The target is a 2'-5' RNA ligase family protein from an unclassified Cryobacterium.

Target sequence: MGRFVIILPLESLNVGDGFVTADWPLHVTVVPPFRTRCTAEQLREAMTAVARAREPLRITVGPDDWFGHRKDVLVSLVTDDGRIQKLHDNLLVTLRRCLVDHETLSHVGRGYRPHITATRHGRVTDGERYTLPQLALVDMATPHGDPPRVTRATVDLGGR

Starting nanobody, numbered sequentially rather than by an antibody scheme: QVQLVESGGGLVQAGGSLRLSCAASGSIYSISEMGWYRQAPGKQREVVATSTRGGRTNYADSVKGRFTISRDNDKNTVDLQMNNLKPEDTADYYCRALVFLTERRTQFYWGQGTQVTVSS

Predicted structure:
Amino acid sequence: MGRFVIILPLESLNVGDGFVTADWPLHVTVVPPFRTRCTAEQLREAMTAVARAREPLRITVGPDDWFGHRKDVLVSLVTDDGRIQKLHDNLLVTLRRCLVDHETLSHVGRGYRPHITATRHGRVTDGERYTLPQLALVDMATPHGDPPRVTRATVDLGGR
Amino acid sequence: QVQLVESGGGLVQAGGSLRLSCAASGSIYSISEMGWYRQAPGKQREVVATSTRGGRTNYADSVKGRFTISRDNDKNTVDLQMNNLKPEDTADYYCRALVFLTERRTQFYWGQGTQVTVSS
Repeated sequence: MGRFVIILPLESLNVGDGFVTADWPLHVTVVPPFRTRCTAEQLREAMTAVARAREPLRITVGPDDWFGHRKDVLVSLVTDDGRIQKLHDNLLVTLRRCLVDHETLSHVGRGYRPHITATRHGRVTDGERYTLPQLALVDMATPHGDPPRVTRATVDLGGR
Repeated sequence: QVQLVESGGGLVQAGGSLRLSCAASGSIYSISEMGWYRQAPGKQREVVATSTRGGRTNYADSVKGRFTISRDNDKNTVDLQMNNLKPEDTADYYCRALVFLTERRTQFYWGQGTQVTVSS
């Protein structure tokens, strides 16, 4: 049983890139952390199928907001004419048989709010524009008690 | 408890220079962003310059080429070098920091402000 997240990083990642929880690169989460019996290869194949139908995503950074139960996680909301929402929805459909906890995922579907969480190294600011060319599959498992989080697959939007 | 303390403001003639400094202290896990904001009388507070721990900087168009922000991550300080000052730069200048209190909890903190007056 594995645990993964699918993200659109602001700067492209390579397979094998690792980072501890405190050092996440800036990204938009597309599919929140999920548990699966599917292999990383099966997940990559599904991501590739969805990515071929898409161009790199142009986003505009919007206003700040605070997430978390205590409203103490600073995020920047993003806008893109609904294209991230469509990508999110399509990935959930394509990955349905892989998602062990599909019905219990929070912040999906209509509750999905694309955003970029501030990191201790920096954040994005209202009005900034980015092109997001890559989906990355990040391993959330803790095989030895202390993650680094590890990039297991990357897929370029537009079939690359 | 986090505290930001500014220094370096004052009166200067147009064309002159000033250097502002801000130091953060207290219970800090990390500081993500530090920046300078200013407020002239009767106007809304506006961003002047920001610097992230990772080295990214941003400047307001009105100060590009004249102001330089620099940051010391070890000392939790941020400085603003202001050159070629104009009367329009007259304002109260405020330091702001995005502070990580834990690895995920964040809060903005403001300094008390330091006044800059540029005479013609």

Every structure and binding outcome here is a computed prediction, with no measurement behind it.

## Candidate 1: Arg96His + Thr106Trp

In the binder's CDR3, Arg96 sits near the like-charged target Arg123, while Thr106 hydrogen-bonds to the backbone of target Asp72 and Leu74. With Arg96His + Thr106Trp, would binding get stronger?

Result: No, predicted binding weakens sharply, and the starting design remains the incumbent.

The variant has no reliable pose to inspect. One possibility is that tryptophan is too bulky to lie so near the target's backbone.

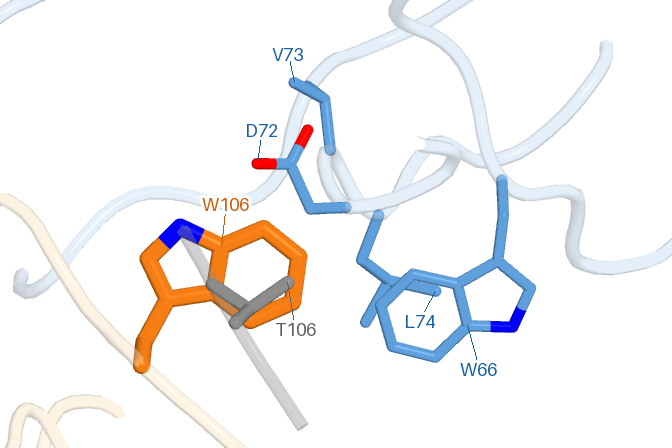
Thr106Trp beside target Trp66, Asp72, Val73 and Leu74, with the old side chain gray, the new one orange and target residues blue. These views use one predicted model apiece and draw its polar contacts as dashes; only those that persist from model to model count as bonds in the text.

## Candidate 2: Tyr29Ser + Arg104Tyr

Tyr29 in CDR1 only grazes target Ala22 and Arg120, as Arg104 in CDR3 does target Asp72 and Val73. Would Tyr29Ser + Arg104Tyr bind better or worse than the incumbent?

Result: Worse, according to the prediction.

Ser29 makes no lasting contact, and Tyr104 brushes the same residues as before. Even glancing contacts may matter, though these small changes explain little.

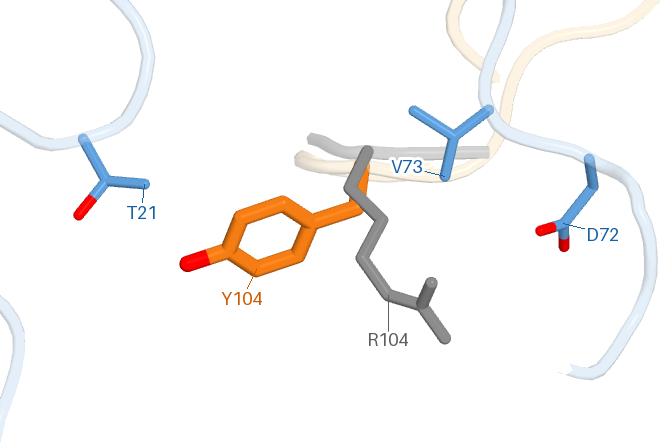
Arg104Tyr near target Thr21, Asp72 and Val73.

## Candidate 3: Ser30Gly + Glu33Asp

In CDR1, Ser30 rests against target Arg120 and Glu33 forms a salt bridge with target Arg123. Would Ser30Gly + Glu33Asp help or hurt?

Result: It hurts the predicted interaction badly.

Asp33 keeps the bridge, but Gly30 nearly loses touch with Arg120. Although binder Tyr29 and Phe100 gain packing, binder Ser32 loses its packing and hydrogen bonds. A shorter acid or a more flexible backbone may reposition the loop.

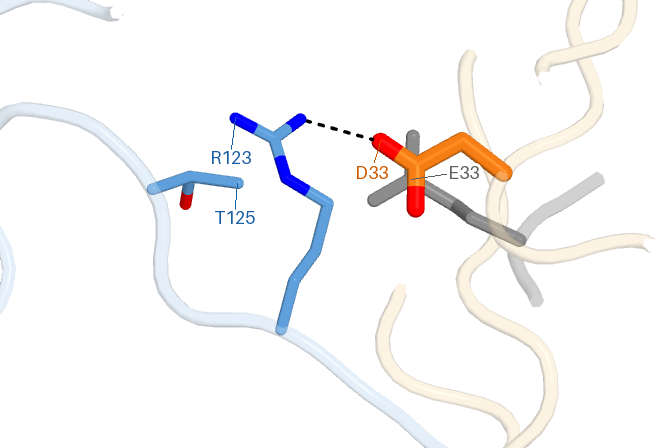
Glu33Asp with target Arg123 and Thr125.

## Candidate 4: Leu98Ala + Arg105Asn

CDR3's Leu98 lies against target Leu74, and Arg105 forms a salt bridge with target Asp72, close to target Arg70. Any binding penalty from Leu98Ala + Arg105Asn?

Result: Yes, a large predicted penalty.

Both replacements scarcely reach the old partners, and new hydrogen bonds from binder Ser30 and Glu33 do not compensate. Lost hydrophobic packing, the lost salt bridge or both could be responsible.

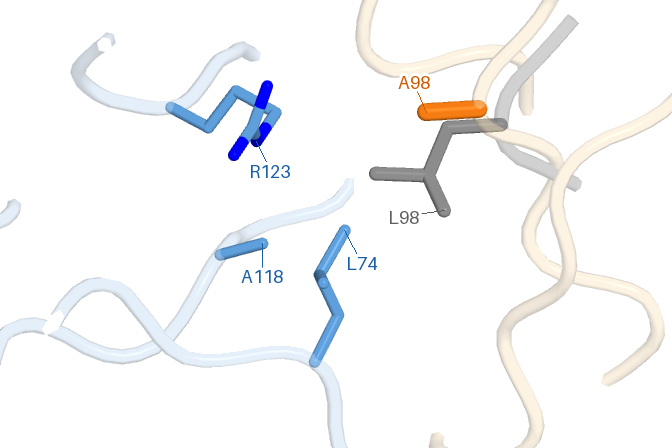
Leu98Ala among target Leu74, Ala118 and Arg123.

## Candidate 5: Tyr29Ser + Asn58Tyr + Arg104Tyr

Asn58 in CDR2 just reaches target Glu128, and binder Tyr29 and Arg104 make equally faint contacts. If the binder carried Tyr29Ser + Asn58Tyr + Arg104Tyr, would it bind more strongly?

Result: No, it is predicted to bind more weakly.

Tyr58 packs against target Thr125 and Glu128, and Tyr104 against target Thr21. However, Ser29 disengages, and binder Ser30 and Ser32 lose contacts with target Arg120 and Gly122, respectively. A loosened CDR1 may outweigh the added packing.

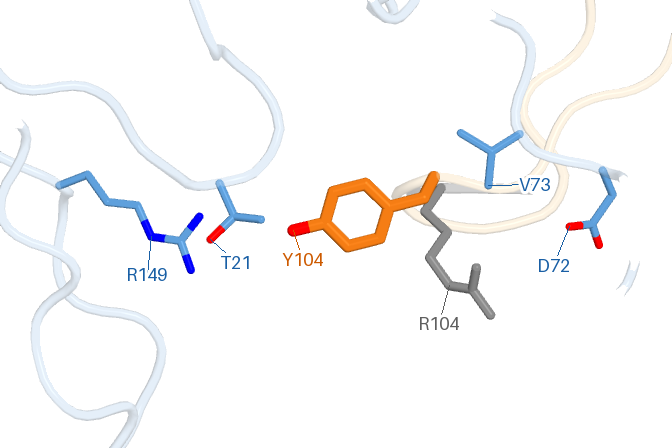
Arg104Tyr with target Thr21, Asp72, Val73 and Arg149.

## Candidate 6: Ser30Ala + Thr106Ala

Binder Ser30 leans on target Arg120, and Thr106 bonds to the target's backbone through both its hydroxyl and its own backbone. Would Ser30Ala + Thr106Ala bind better or worse than the incumbent?

Result: Better in the prediction, making this the new incumbent.

Ala30 keeps the packing, Ala106 keeps the backbone bond to target Asp72, and binder Phe100 gains contact with target Ala118. Both hydroxyls appear dispensable, perhaps because burying them costs more than they repay. Neither mutation can be credited alone.

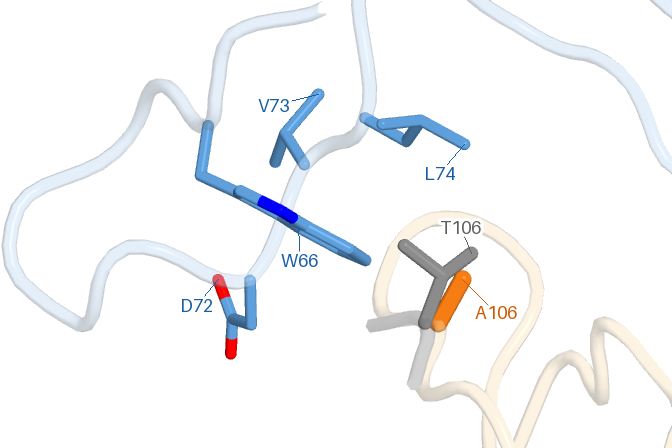
Thr106Ala beside target Trp66, Asp72, Val73 and Leu74.

## Candidate 7: Ser32Gly + Phe108Tyr

CDR1's Ser32 touches target Arg120 and hydrogen-bonds to the backbone of target Thr119 and Gly122. CDR3's Phe108 covers target Trp66 and Leu74. Would Ser32Gly + Phe108Tyr help or hurt?

Result: It hurts, with a steep fall in predicted binding.

Gly32 gives up the serine's bonds, while Tyr108 trades Leu74 for a hydrogen bond to target Arg123. Binder Glu33 loses its salt bridge and Gly54 its backbone bond. The new hydroxyl may disturb the pairing around Arg123.

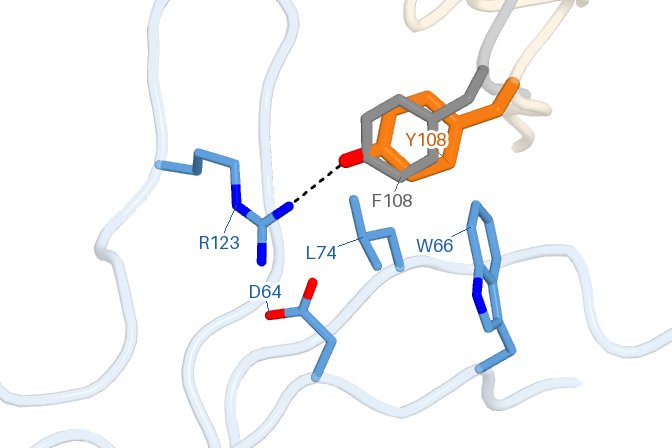
Phe108Tyr among target Asp64, Trp66, Leu74 and Arg123.

## Candidate 8: Ser32Gly + Leu101Tyr

Binder Ser32 holds the target loop at Thr119, Arg120 and Gly122, whereas Leu101 in CDR3 has no consistent partner. Any binding penalty from Ser32Gly + Leu101Tyr?

Result: None; it's a predicted bonus, and both mutations join the incumbent.

Tyr101 packs against and hydrogen-bonds to target Asp72, which loses its salt bridge to binder Arg105. Gly32 only skims Arg120, so the tyrosine plausibly supplies the gain. Since Gly32 is tolerated here, Phe108Tyr becomes the likelier culprit in candidate 7.

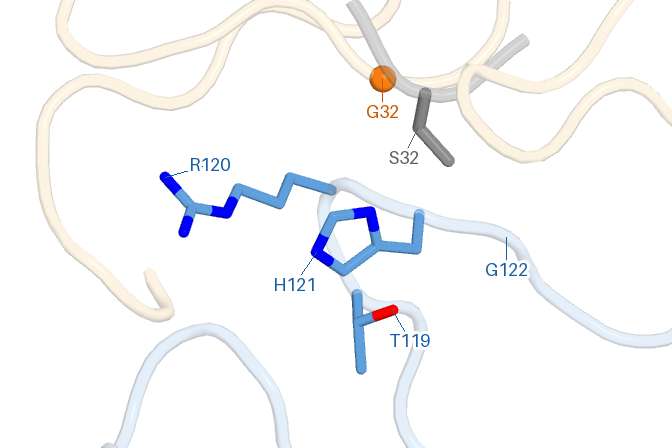
Ser32Gly facing target Thr119, Arg120, His121 and Gly122.

## Candidate 9: Arg53Asp + Phe100Trp

CDR2's Arg53 lies along target Arg120 and His121, and CDR3's Phe100 against target Thr119 and Arg120. Would Arg53Asp + Phe100Trp strengthen binding?

Result: No, modelled binding is much weaker.

Trp100 adds target Ala118, but Asp53 hardly reaches its partners, and binder Thr52, Gly54 and Arg56 all lose contacts. An acid near Arg120 looks attractive, yet the long arginine may be more useful for keeping CDR2 seated.

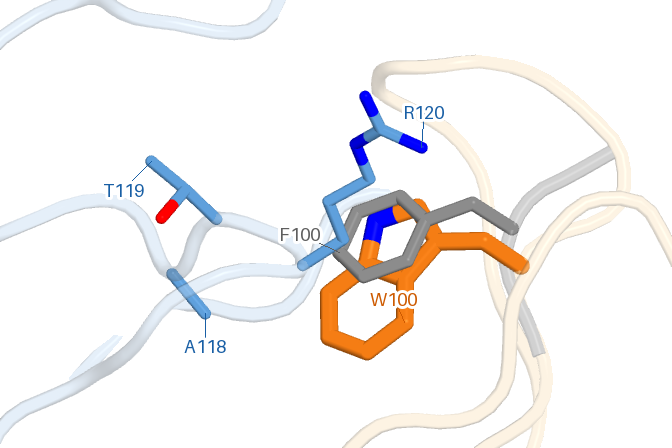
Phe100Trp against target Ala118, Thr119 and Arg120.

## Candidate 10: Gly32Arg + Phe108Leu

Binder Gly32 lightly touches target Arg120, and Phe108 sits on target Trp66 and Leu74. Would Gly32Arg + Phe108Leu bind better or worse than the incumbent?

Result: Far worse, by prediction.

No trustworthy pose emerges, so any explanation is tentative. Arginine may crowd a target loop that is already positive, while leucine offers the hydrophobic patch less surface.

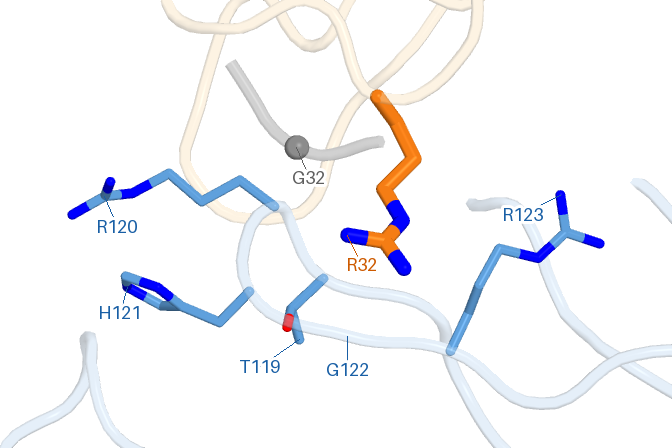
Gly32Arg beside the target loop from Thr119 to Arg123.

## Candidate 11: Tyr101Ile + Gln107Glu

In CDR3, Tyr101 packs against and hydrogen-bonds to target Asp72, and Gln107 grazes target Trp66. Would Tyr101Ile + Gln107Glu help or hurt?

Result: It hurts predicted binding.

Ile101 finds no stable contact, and Glu107 still only grazes Trp66. Binder Arg105 regains its bridge to Asp72 without making up the difference. This suggests the tyrosine is useful, although the added negative charge could also cost something.

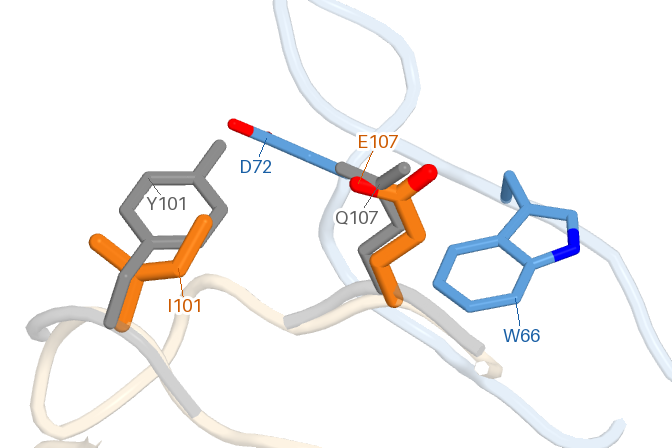
Tyr101Ile + Gln107Glu with target Trp66 and Asp72.

## Candidate 12: Glu33Lys + Tyr101Arg

Binder Glu33 pairs with target Arg123, and Tyr101 with target Asp72. Any binding penalty from Glu33Lys + Tyr101Arg?

Result: Yes, the computed penalty is severe.

The binder can no longer be placed with confidence. Lysine would turn attraction to Arg123 into repulsion, a likely cause, though its effect cannot be separated from losing the tyrosine.

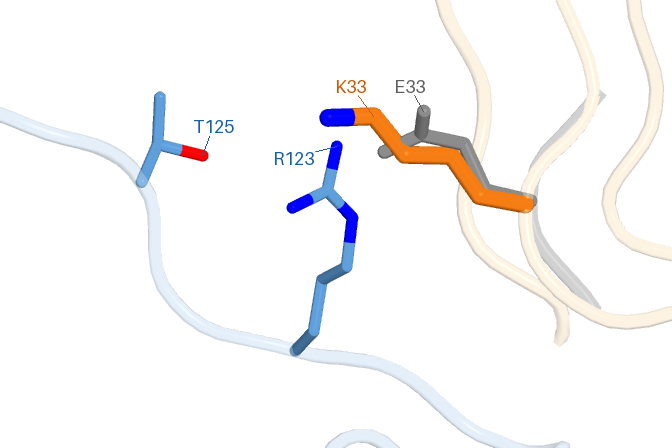
Glu33Lys near target Arg123 and Thr125, with the variant overlaid on the incumbent's pose.

## Candidate 13: Glu33Ser + Thr52Lys

Binder Glu33 offsets the charge of target Arg123, while CDR2's Thr52 rests on target Gly122. With Glu33Ser + Thr52Lys, would binding get stronger?

Result: No, it is expected to weaken greatly.

Lys52 hydrogen-bonds to the backbone of Arg123, but Ser33 falls out of contact. Binder Gly54 also loses its backbone bond and Arg56 its salt bridge. Removing an acid while adding a base probably suits this positive loop poorly.

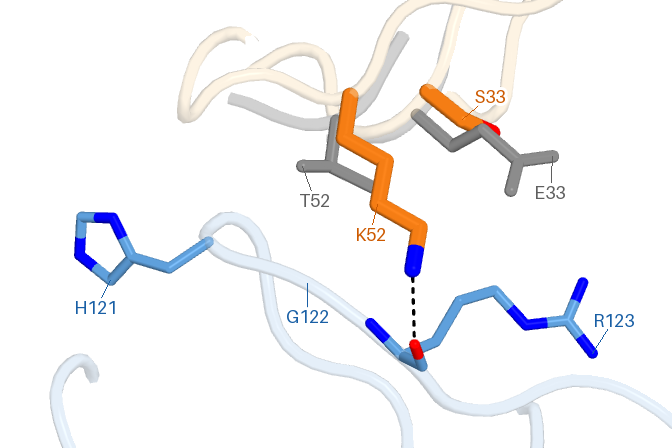
Glu33Ser + Thr52Lys beside target His121, Gly122 and Arg123.

## Candidate 14: Gly54Leu + Tyr101Phe + Phe108Asp

CDR2's Gly54 shares a backbone hydrogen bond with target His121. Binder Tyr101 engages target Asp72, and Phe108 target Trp66 and Leu74. Would Gly54Leu + Tyr101Phe + Phe108Asp bind better or worse than the incumbent?

Result: Much worse in the model.

The pose shifts, none of the new residues holds a contact, and binder Arg56 loses its bridge to target Glu128. Placing a charge on a hydrophobic patch is one plausible cause among several.

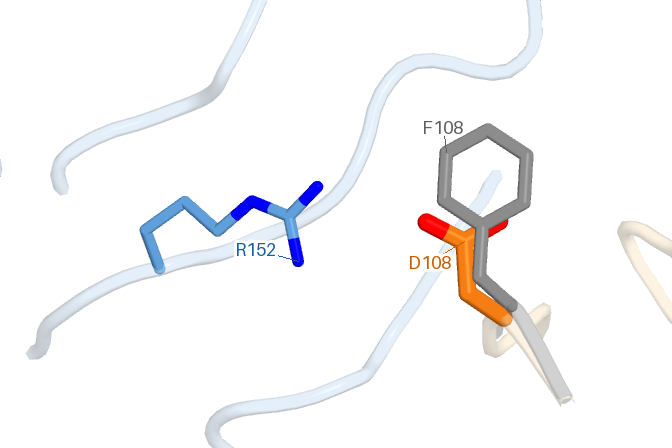
Phe108Asp and target Arg152, with the incumbent overlaid on the new pose.

## Candidate 15: Gly54Leu + Phe100His

Binder Gly54 meets target His121 backbone to backbone, and Phe100 presses on target Thr119 and Arg120. Would Gly54Leu + Phe100His help or hurt?

Result: It hurts computed binding considerably.

Leu54 touches His121 but lacks the hydrogen bond, while His100 keeps the same neighbors. Glycine may allow a backbone shape that leucine resists, and the more polar histidine may pack less effectively.

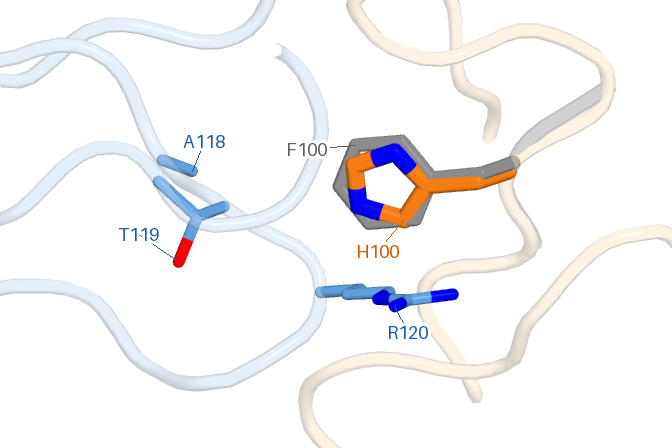
Phe100His against target Ala118, Thr119 and Arg120.

## Candidate 16: Ile28Thr + Arg56Lys + Asn58His

CDR2's Arg56 forms a salt bridge with target Glu128. In the incumbent, neither Ile28 in CDR1 nor Asn58 touches the target consistently. Any binding penalty from Ile28Thr + Arg56Lys + Asn58His?

Result: None; predicted binding improves, and this becomes the incumbent.

Lys56 keeps the bridge and adds hydrogen bonds to target Tyr130 and the backbone of target Arg123. His58 brushes target Thr125, and Thr28 stays clear. Binder Tyr29 and Glu33 gain packing on target Ala22 and Arg123, respectively. Lysine may simply fit better, but its contribution is not isolated.

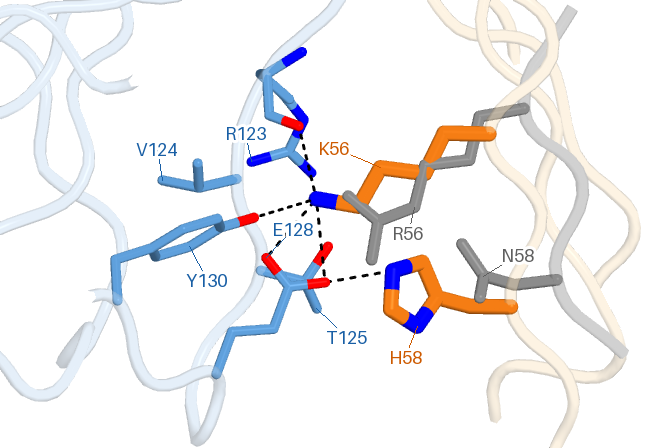
Arg56Lys + Asn58His among target Arg123, Val124, Thr125, Glu128 and Tyr130.

## Candidate 17: Tyr29Leu + Gly54Tyr

Binder Tyr29 now rests on target Ala22, and Gly54 retains its backbone bond to target His121. Would Tyr29Leu + Gly54Tyr make binding stronger?

Result: No, predicted binding drops sharply.

Leu29 loses contact, and binder Glu33 loses its packing on target Arg123. Tyr54 packs against and hydrogen-bonds to His121, but the bond between backbones disappears. As with leucine here, side-chain contact may be a poor substitute.

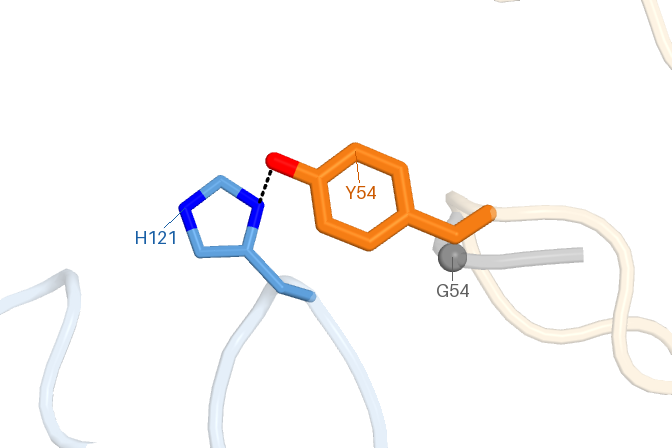
Gly54Tyr next to target His121.

## Candidate 18: Phe100Gln + Ala106Arg

Binder Phe100 lies against target Thr119 and Arg120, and Ala106 shares a backbone bond with target Asp72. Would Phe100Gln + Ala106Arg bind better or worse than the incumbent?

Result: Far worse, the prediction says.

The pose is too uncertain to assign contacts. Glutamine presumably sacrifices the ring's packing, and arginine, like tryptophan earlier, may be too large for position 106.

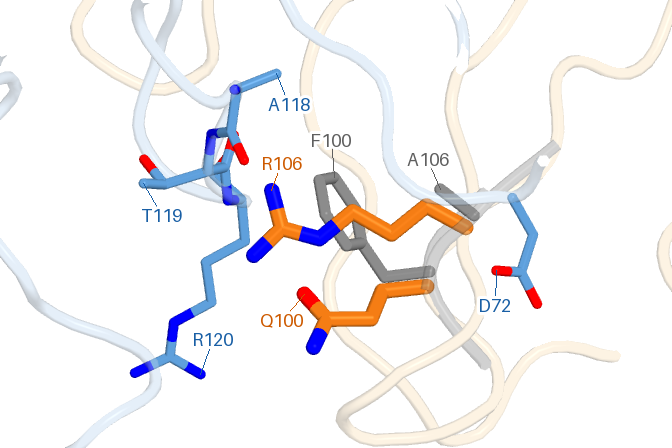
Phe100Gln + Ala106Arg near target Asp72, Ala118, Thr119 and Arg120, with the variant overlaid on the incumbent's pose.

## What this target wants

Candidate 16 is the best design overall, predicted to bind far better than the start. It carries Ile28Thr + Ser30Ala + Ser32Gly + Arg56Lys + Asn58His + Leu101Tyr + Thr106Ala, and its interface is modelled with confidence.

Final sequence: QVQLVESGGGLVQAGGSLRLSCAASGSTYAIGEMGWYRQAPGKQREVVATSTRGGKTHYADSVKGRFTISRDNDKNTVDLQMNNLKPEDTADYYCRALVFYTERRAQFYWGQGTQVTVSS

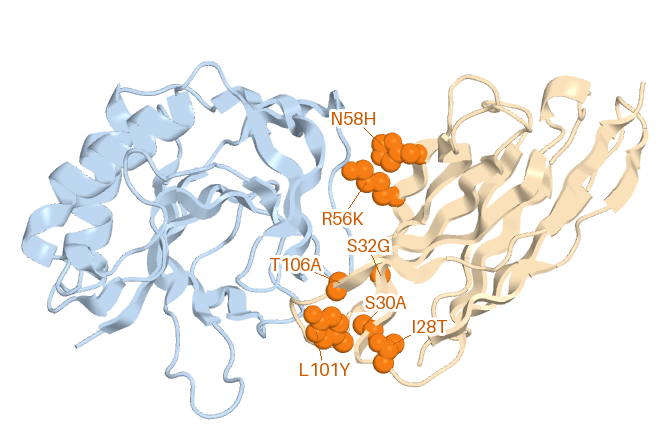
The final complex, with the target pale blue, the binder pale orange and side chains that differ from the start as orange spheres.

Because the mutations come in groups, preferences at single positions are inferences. Around the target loop from Thr119 to Arg123, the predictions favor small binder residues at 30 and 32, glutamate at 33 for the salt bridge, and glycine at 54 for the backbone bond. Binder Thr52, Arg53 and Phe100 supply packing there, while Lys56 reaches target Glu128 and Tyr130, and Tyr29 covers target Ala22.

On the target's strands, the predictions favor hydrophobic binder residues: Leu98 against target Leu74, and Phe108 against both Leu74 and Trp66. Target Asp72 is best served by tyrosine at binder position 101, with Arg105 alongside and a small alanine at 106 that preserves the backbone pairing.

They disfavor bulk at binder positions 32, 54 and 106, positive charge at 32, 33 or 52, and polar replacements for the phenylalanines at 100 and 108. New contacts tend not to improve predicted binding when they come at the expense of the binder's hold on the Thr119 to Arg123 loop.